Client: The target is a carbamoyltransferase C-terminal domain-containing protein from Burkholderia.

Target sequence: MAEQLAAGNIVARFAAGAEFGARALGNRSILSRPDSIENLQEINSAIKSRDFWMPFAPSVLDIGVNQLLATKATPRSPHMMISFDTTAEGAKSLAAAIHPKDKTARAQILRRDDNETYYRLVERFHALTGIPAVLNTSFNIHGEPIVETPEDAVSVFVRSGLRTLALGPYLLTKRDRHGQPKNPA

Starting minibinder sequence: MSKKFKFKPGPNVIVFDDGDEEGLRIQNLKDDKLRLDMFIRKDDDEYEIEVERRGEIPKREEEEFMKLIKLIFNAFIEEFDDDDDDDD

Modelled complex:
């Protein structure tokens, strides 16, 4: 998972547990490197119709807050409701997940006990890239509710420009016609 | 071993002319020994899914894996039907 994100792939994630509210919290999410403007543009064009004036939110490790966010404390922000100023490093690392004019982020501050499997994913991404955060947006097509069932997740995956889906214990990747011979009849 | 299924695709299913394919790979997240490749092929007025499996599905996971295959197949069919039935 983290290797896919570190390589620059956009990955939809469907994991156990329901998520509440309009924002994705890791288990029903489309994920990307937070520094990739190209991925931000692809998510908006291929999956969502969304204005750049409303950027996607980062999920920031609790241990990465002082690296990326200009705050004296590590407040609880499990639901992306609080806006934070970024550090100079944070503005670069979160280029696709900040508001460009004021360089603020509506960050989820992720703690291990909030969602351990999602925390480990972001922790591994941090180890690979030096960035203690991922870009996180809701797993939906614009105008549709966030996916609730495996059936919803597969439907959105099939209908959209998503190329990679982590569905429970499985990884689904769309393939084009490369290097896969068809068995002769 | 390839297995062939016949179905009518939904409006968002990418279709191929003869000799063209688009496919989906399914693999285990923790272990890339199991791999399943699905290919959608047009045959006249019908579409076929070809499935190639490489590796072994553990017996305890076989039921869950088959549910995933059915779920993917139903998603293609459901896409086909939605354009005609969205009057409600």
């Amino acid at each position: 998972m983290a290797e896919q994100l570190a390589a620059g792939n956009i990955v939809a994630r469907f994991a156990a547990g329901a998520e509440f509210g309009a924002r994705a919290l890791g288990n029903r999410s489309i994920l990307s490197r937070p520094d990739s403007i190209e991925n931000l543009q692809e998510i908006n064009s291929a999956i969502k119709s969304r204005d750049f004036w409303m950027p996607f939110a980062p999920s920031v490790l609790d241990i990465g807050v002082n690296q990326l966010l200009a705050t004296k404390a590590t407040p609880r922000s499990p639901h992306m409701m609080i806006s934070f100023d970024t550090t100079a490093e944070g503005a670069k690392s979160l280029a696709a997940a900040i508001h460009p004019k004021d360089k603020t982020a509506r960050a989820q501050i992720l703690r291990r006990d909030d969602n351990e499997t999602y925390y480990r994913l972001v922790e591994r991404f941090h180890a690979l890239t030096g960035i203690p955060a991922v870009l996180n947006t809701s797993f939906n097509i614009h105008g549709e509710p966030i996916v609730e069932t495996p059936e919803d997740a597969v439907s959105v995956f099939v209908r959209s420009g998503l190329r990679t889906l982590a569905l429970g214990p499985y990884l689904l990747t769309k393939r084009d016609r490369h290097g896969q011979p068809k068995n002769p009849a | 071993m390839s297995k062939k299924f016949k179905f009518k695709p939904g409006p968002n299913v990418i279709v191929f002319d003869d000799g063209d394919e688009e496919g989906l790979r399914i693999q285990n997240l923790k272990d890339d020994k199991l791999r399943l490749d699905m290919f959608i092929r047009k045959d006249d007025d019908e579409y076929e899914i070809e499935v190639e499996r490489r590796g072994e599905i553990p017996k305890r996971e076989e039921e869950e894996f088959m549910k995933l295959i059915k779920l993917i197949f139903n998603a293609f069919i459901e896409e086909f039907d939605d354009d005609d039935d969205d009057d409600d």

Consultant: All structures and effects here come from comparing computed models, not from measurements.

Client: In the first trial, does D37Q weaken or strengthen the binder's grip?

Consultant: It is predicted to strengthen it, so Q37 carries forward. On the binder's third strand, D37 forms a salt bridge with target R175, whereas neutral glutamine makes no lasting contact. Binder E21 also stops packing against target R177. These losses do not explain the gain.

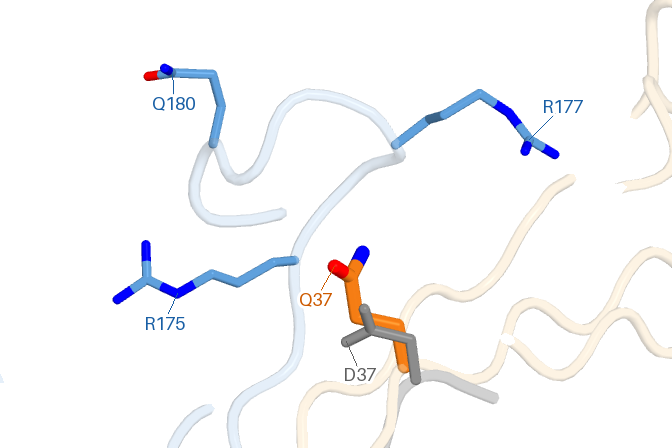
D37Q near target R175, R177 and Q180, with the old side chain gray, the new one orange and target residues blue. Only one of the repeated predictions is pictured each time, with dashes for its possible hydrogen bonds; the text goes by what most predictions agree on, which may be fewer bonds.

Client: What does L24M do to complex formation?

Consultant: Complex formation is predicted to be strongly disfavoured, so L24 stays. This leucine, on the binder's second strand, nestles against target F157, L172, T173 and K174. With methionine, the model cannot place the binder reliably. Both are hydrophobic, so leucine's compact, branched shape may be what matters.

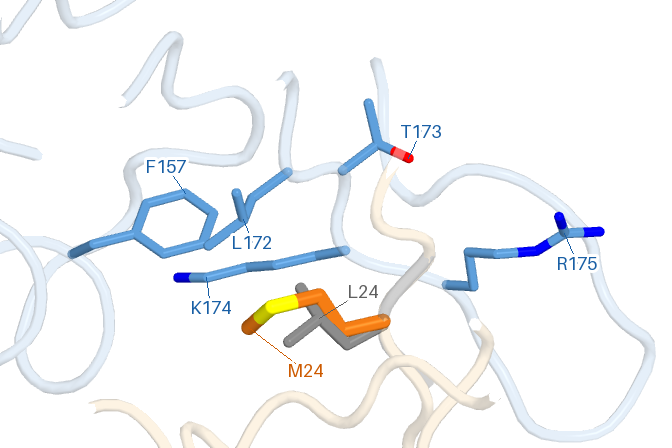
L24M with target F157 and L172 to R175.

Client: After V13Y and F39Y together, does the binder attach better?

Consultant: No, it is expected to attach about as before, and neither is kept. Binder positions 13, in a loop, and 39, on the third strand, have no persistent target contact before or after, so the new hydroxyls appear to find no partner. Binder L24 loses contact with target L172 and T173 at no evident cost.

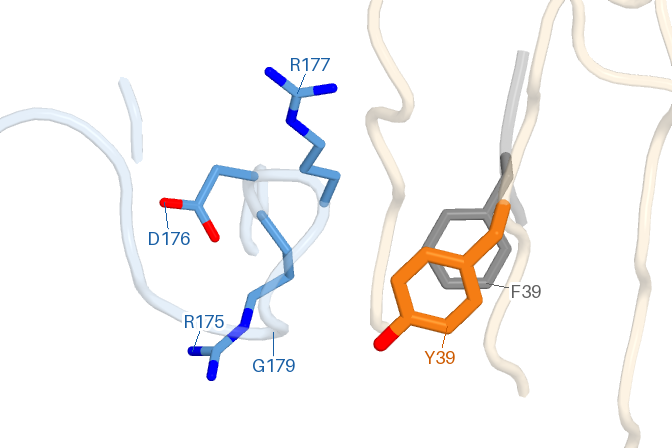
F39Y near target R175, D176, R177 and G179.

Client: How does Q37N with E50M look for binding?

Consultant: Poor: predicted binding deteriorates, and both are dropped. The changes shorten an amide on the binder's third strand and remove a charge from its fourth. Neither original residue touches the target consistently, and the variant has no dependable pose, so the contacts identify neither a cause nor a culprit.

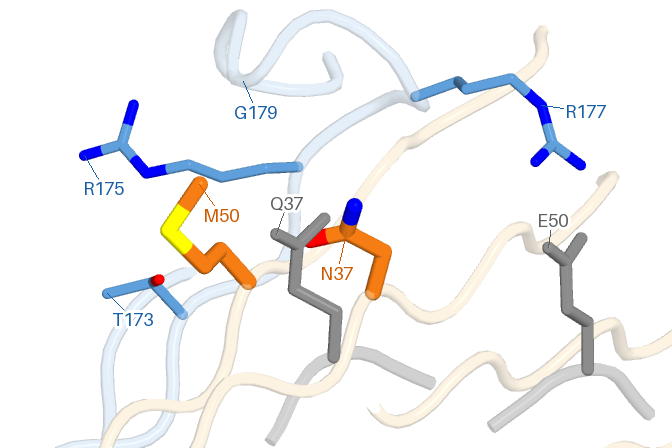
Q37N and E50M, laid onto the earlier design's pose, near target T173, R175, R177 and G179.

Client: Does R25Y loosen or tighten the grip?

Consultant: It tightens the modelled grip and joins the best design so far. R25, on the binder's second strand, puts a positive charge beside target R175. Tyrosine keeps the backbone hydrogen bond to target T173, packs against R175 and G179, and hydrogen-bonds to the backbone of loop residues D176, R177 and G179. Binder Q27 also gains a hydrogen bond to target R175. The benefit probably combines relief from repulsion with a ring that carries a hydroxyl out to that loop.

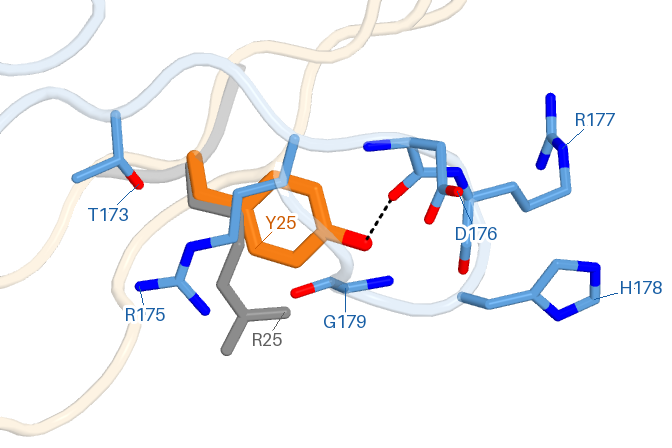
R25Y with target T173 and R175 to G179.

Client: What is the forecast for Y25A with E50Q?

Consultant: Complex formation is predicted to be disfavoured, so Y25 and E50 remain. Alanine preserves the backbone bond to target T173 and some packing against R175, but cannot reach the loop. Binder E50, which now forms a salt bridge with target R177, loses it on becoming glutamine. Either loss could account for the decline.

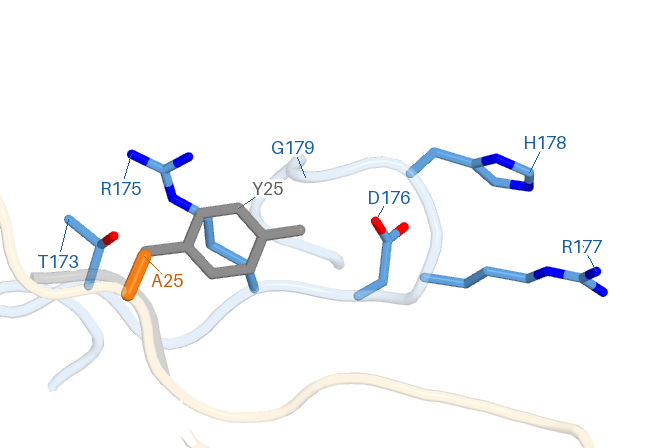
Y25A with target T173 and R175 to G179.

Client: Does the binder attach better with L71Y and F76I?

Consultant: Yes, it attaches better in the prediction, and both carry forward. They lie on the binder's helix, facing a target helix. L71 touches target P150 and E151, and the larger tyrosine also reaches V154. Isoleucine keeps phenylalanine's contact with target V158, while binder I72 gains one with V154. The hydrophobic surfaces may mesh better, though this trial cannot apportion the credit.

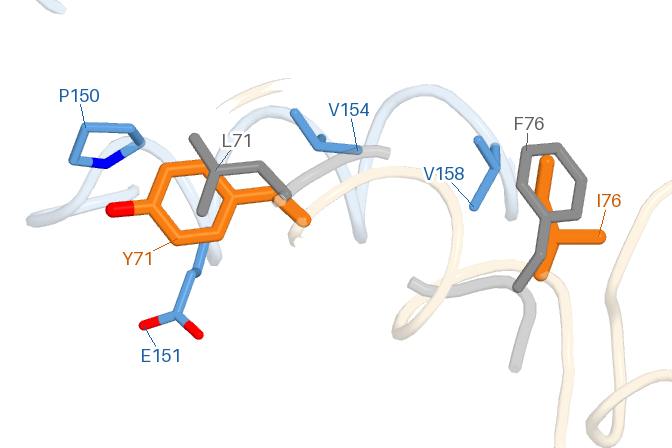
L71Y and F76I with target P150, E151, V154 and V158.

Client: How does reverting with Y71L look?

Consultant: Unremarkable, with computed binding about unchanged, so Y71 stays. Leucine still touches target P150 and E151, but binder positions 71 and 72 both lose V154. Elsewhere, binder I14 gains a backbone bond to target V158 and contact with S160, and binder F16 meets target K174. Tyrosine seems dispensable, which suggests F76I supplies much of the pair's benefit.

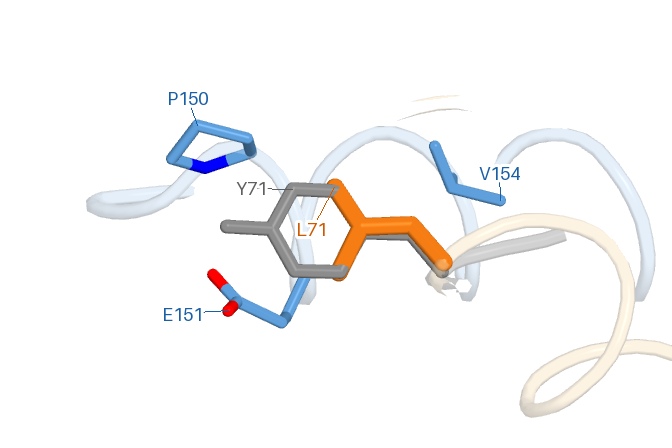
Y71L with target P150, E151 and V154.

Client: Do L24Q and L29K together weaken or strengthen the grip?

Consultant: They are predicted to weaken it, and neither is kept. Binder L24 rests against target F157. L29, in the loop after the second strand, packs against target P169, Y170 and L171 and forms a backbone bond with P169. The variant sits differently, with neither new residue holding a contact. Polar groups may suit these hydrophobic sites poorly, but this trial cannot separate the changes.

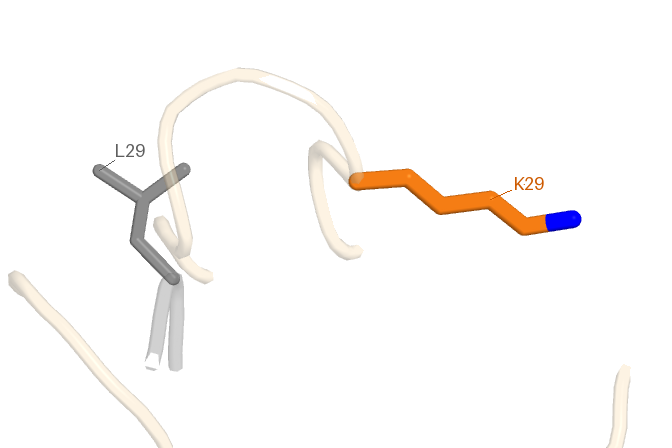
L29K, with the old binder laid onto the new pose and no target residue close enough to draw.

Client: What is the effect of E64D on complex formation?

Consultant: It is predicted to leave it unaffected, so E64 stays. The change shortens an acidic side chain on the binder's helix while preserving its charge, and neither version engages the target steadily.

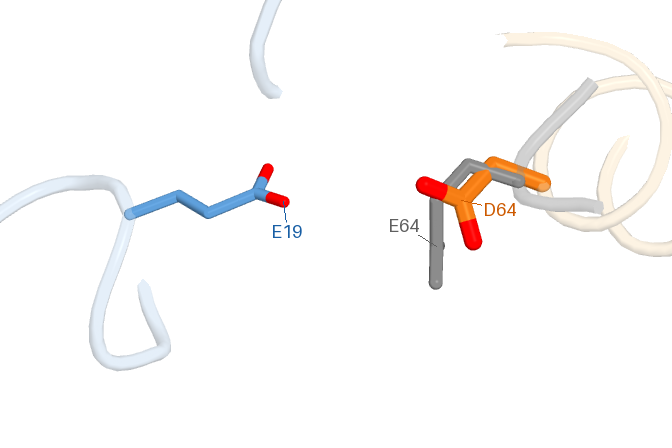
E64D near target E19.

Client: Does the binder attach better if E64D comes with L68I?

Consultant: No, it is expected to attach less well, and both are dropped. On the binder's helix, L68 packs against target Y170 and L172, whereas isoleucine touches L167 and Y170. D64 now hydrogen-bonds to target Y170, and a few other contacts appear, but binder E21 loses its salt bridge with target R177 and binder Y25 loses target G179. Since E64D alone is neutral, L68I is implicated, at least in this pairing. Branching nearer the backbone may alter how the helix seats.

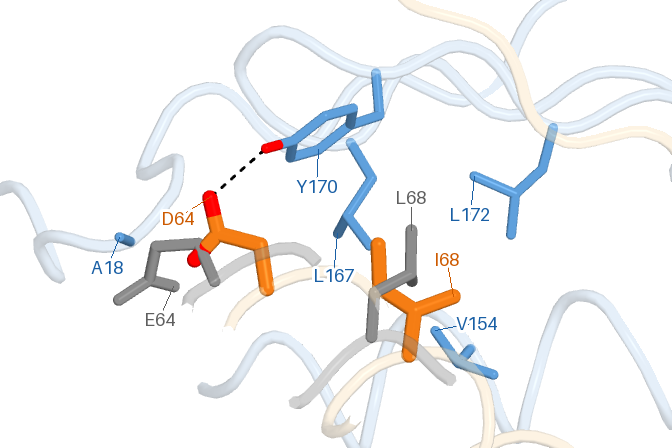
L68I and E64D with target A18, V154, L167, Y170 and L172.

Client: How does L29K look on its own?

Consultant: Predicted binding is about unchanged, and L29 stays. Lysine keeps the backbone bond to target P169 and the packing against P169, Y170 and L171, adding a hydrogen bond to the G168 backbone. Its hydrocarbon stem apparently substitutes for leucine. That points to L24Q as the likelier cause of the earlier pair's decline.

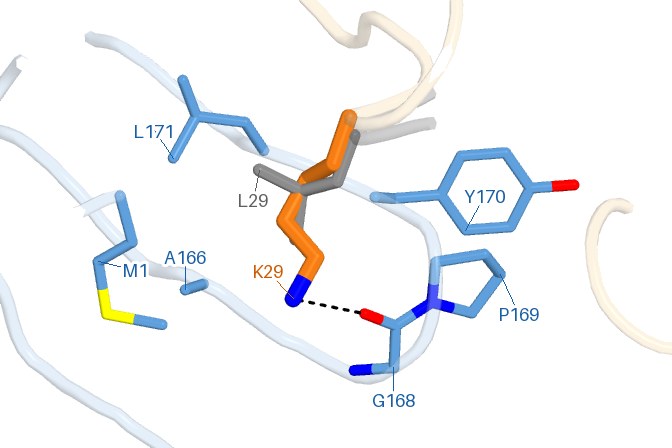
L29K with target M1, A166 and G168 to L171.

Client: Does N28I weaken or strengthen the grip?

Consultant: Neither: the modelled grip is essentially the same, so N28 remains. On the binder's second strand, asparagine only grazes target P169 and Y170. Isoleucine packs against target L172, but the binder shifts. It gains contacts with target S160 and K174, while its E21 salt bridge to R177, G23 backbone bond to R175 and L24 contact with F157 disappear. Gains and losses may cancel.

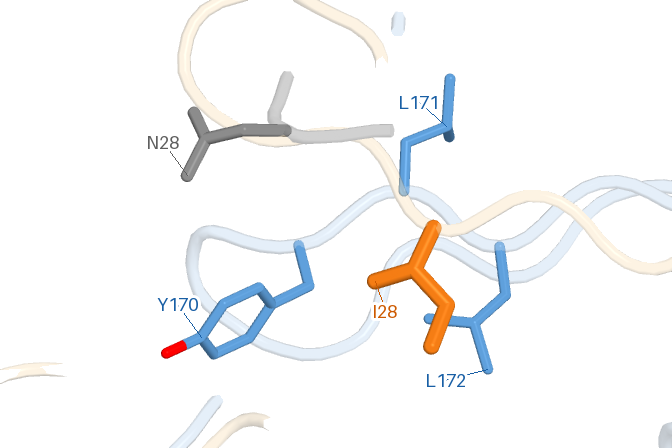
N28I with target Y170, L171 and L172, the old binder laid onto the new pose.

Client: What does R35K mean for complex formation?

Consultant: It is predicted to be strongly disfavoured, so R35 stays. This third-strand arginine just brushes target Y170, and lysine makes no lasting contact. The binder shifts, its Q27 losing target L171 and R175, and its E61 losing a hydrogen bond to target Y170. Charge is preserved, so arginine's broad guanidinium group may support the arrangement indirectly.

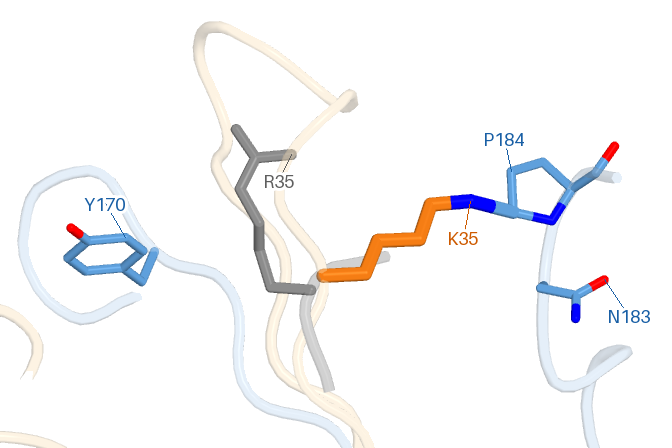
R35K near target Y170, N183 and P184.

Client: After E79Y, does the binder attach better?

Consultant: No, it is predicted to attach far less well, so E79 remains. On the binder's fifth strand, it touches target R159 in the starting design but has no stable contact in the best design so far. With a bulky, neutral tyrosine there, no reliable pose emerges. The contacts leave this unexplained.

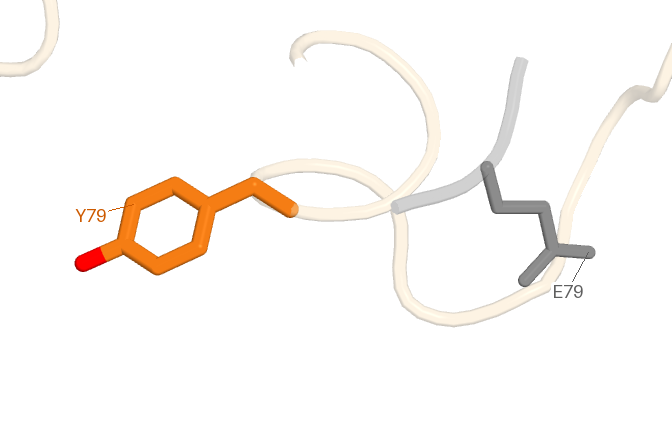
E79Y laid onto the earlier design's pose, with no target residue close enough to draw.

Client: Which design comes out best overall?

Consultant: The one carrying R25Y, D37Q, L71Y and F76I. It is predicted to bind far better than the start, with a confidently modelled interface.

Final sequence: MSKKFKFKPGPNVIVFDDGDEEGLYIQNLKDDKLRLQMFIRKDDDEYEIEVERRGEIPKREEEEFMKLIKYIFNAIIEEFDDDDDDDD

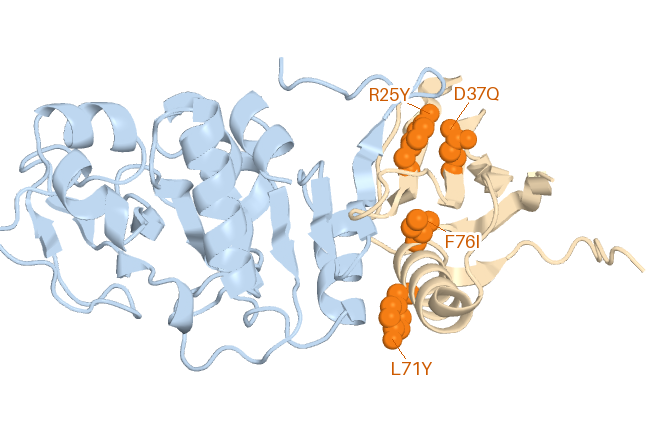
The final complex, with the target pale blue, the binder pale orange and side chains that differ from the start as orange spheres.

Client: What does this target want from a binder?

Consultant: The predictions favour a strand paired along the target's own, with backbone bonds from binder G23, Y25, Q27 and L29 to target R175, T173, L171 and P169. On that strand, they favour leucine at 24 against target F157 and tyrosine at 25 reaching the D176 to G179 loop. Position 29 accepts leucine or lysine.

Hydrophobic binder residues cover the neighbouring surface: I26, F65 and L68 at target Y170, I72 and A75 at V154, and I76 at V158, with tyrosine or leucine at 71 against P150 and E151. Acidic binder residues E21 and E50 pair with target R177, and E22 with K182. Beside target R175, however, neutral residues fare best: tyrosine over arginine at 25, and glutamine over aspartate at 37.

The predictions argue against L24M, R35K and E79Y, and less conclusively against L24Q and L68I, each tried only in a pair. They also disfavour Q37N with E50M, and Y25A with E50Q. Even conservative changes, or changes at positions with little direct contact, can unsettle this modelled interface.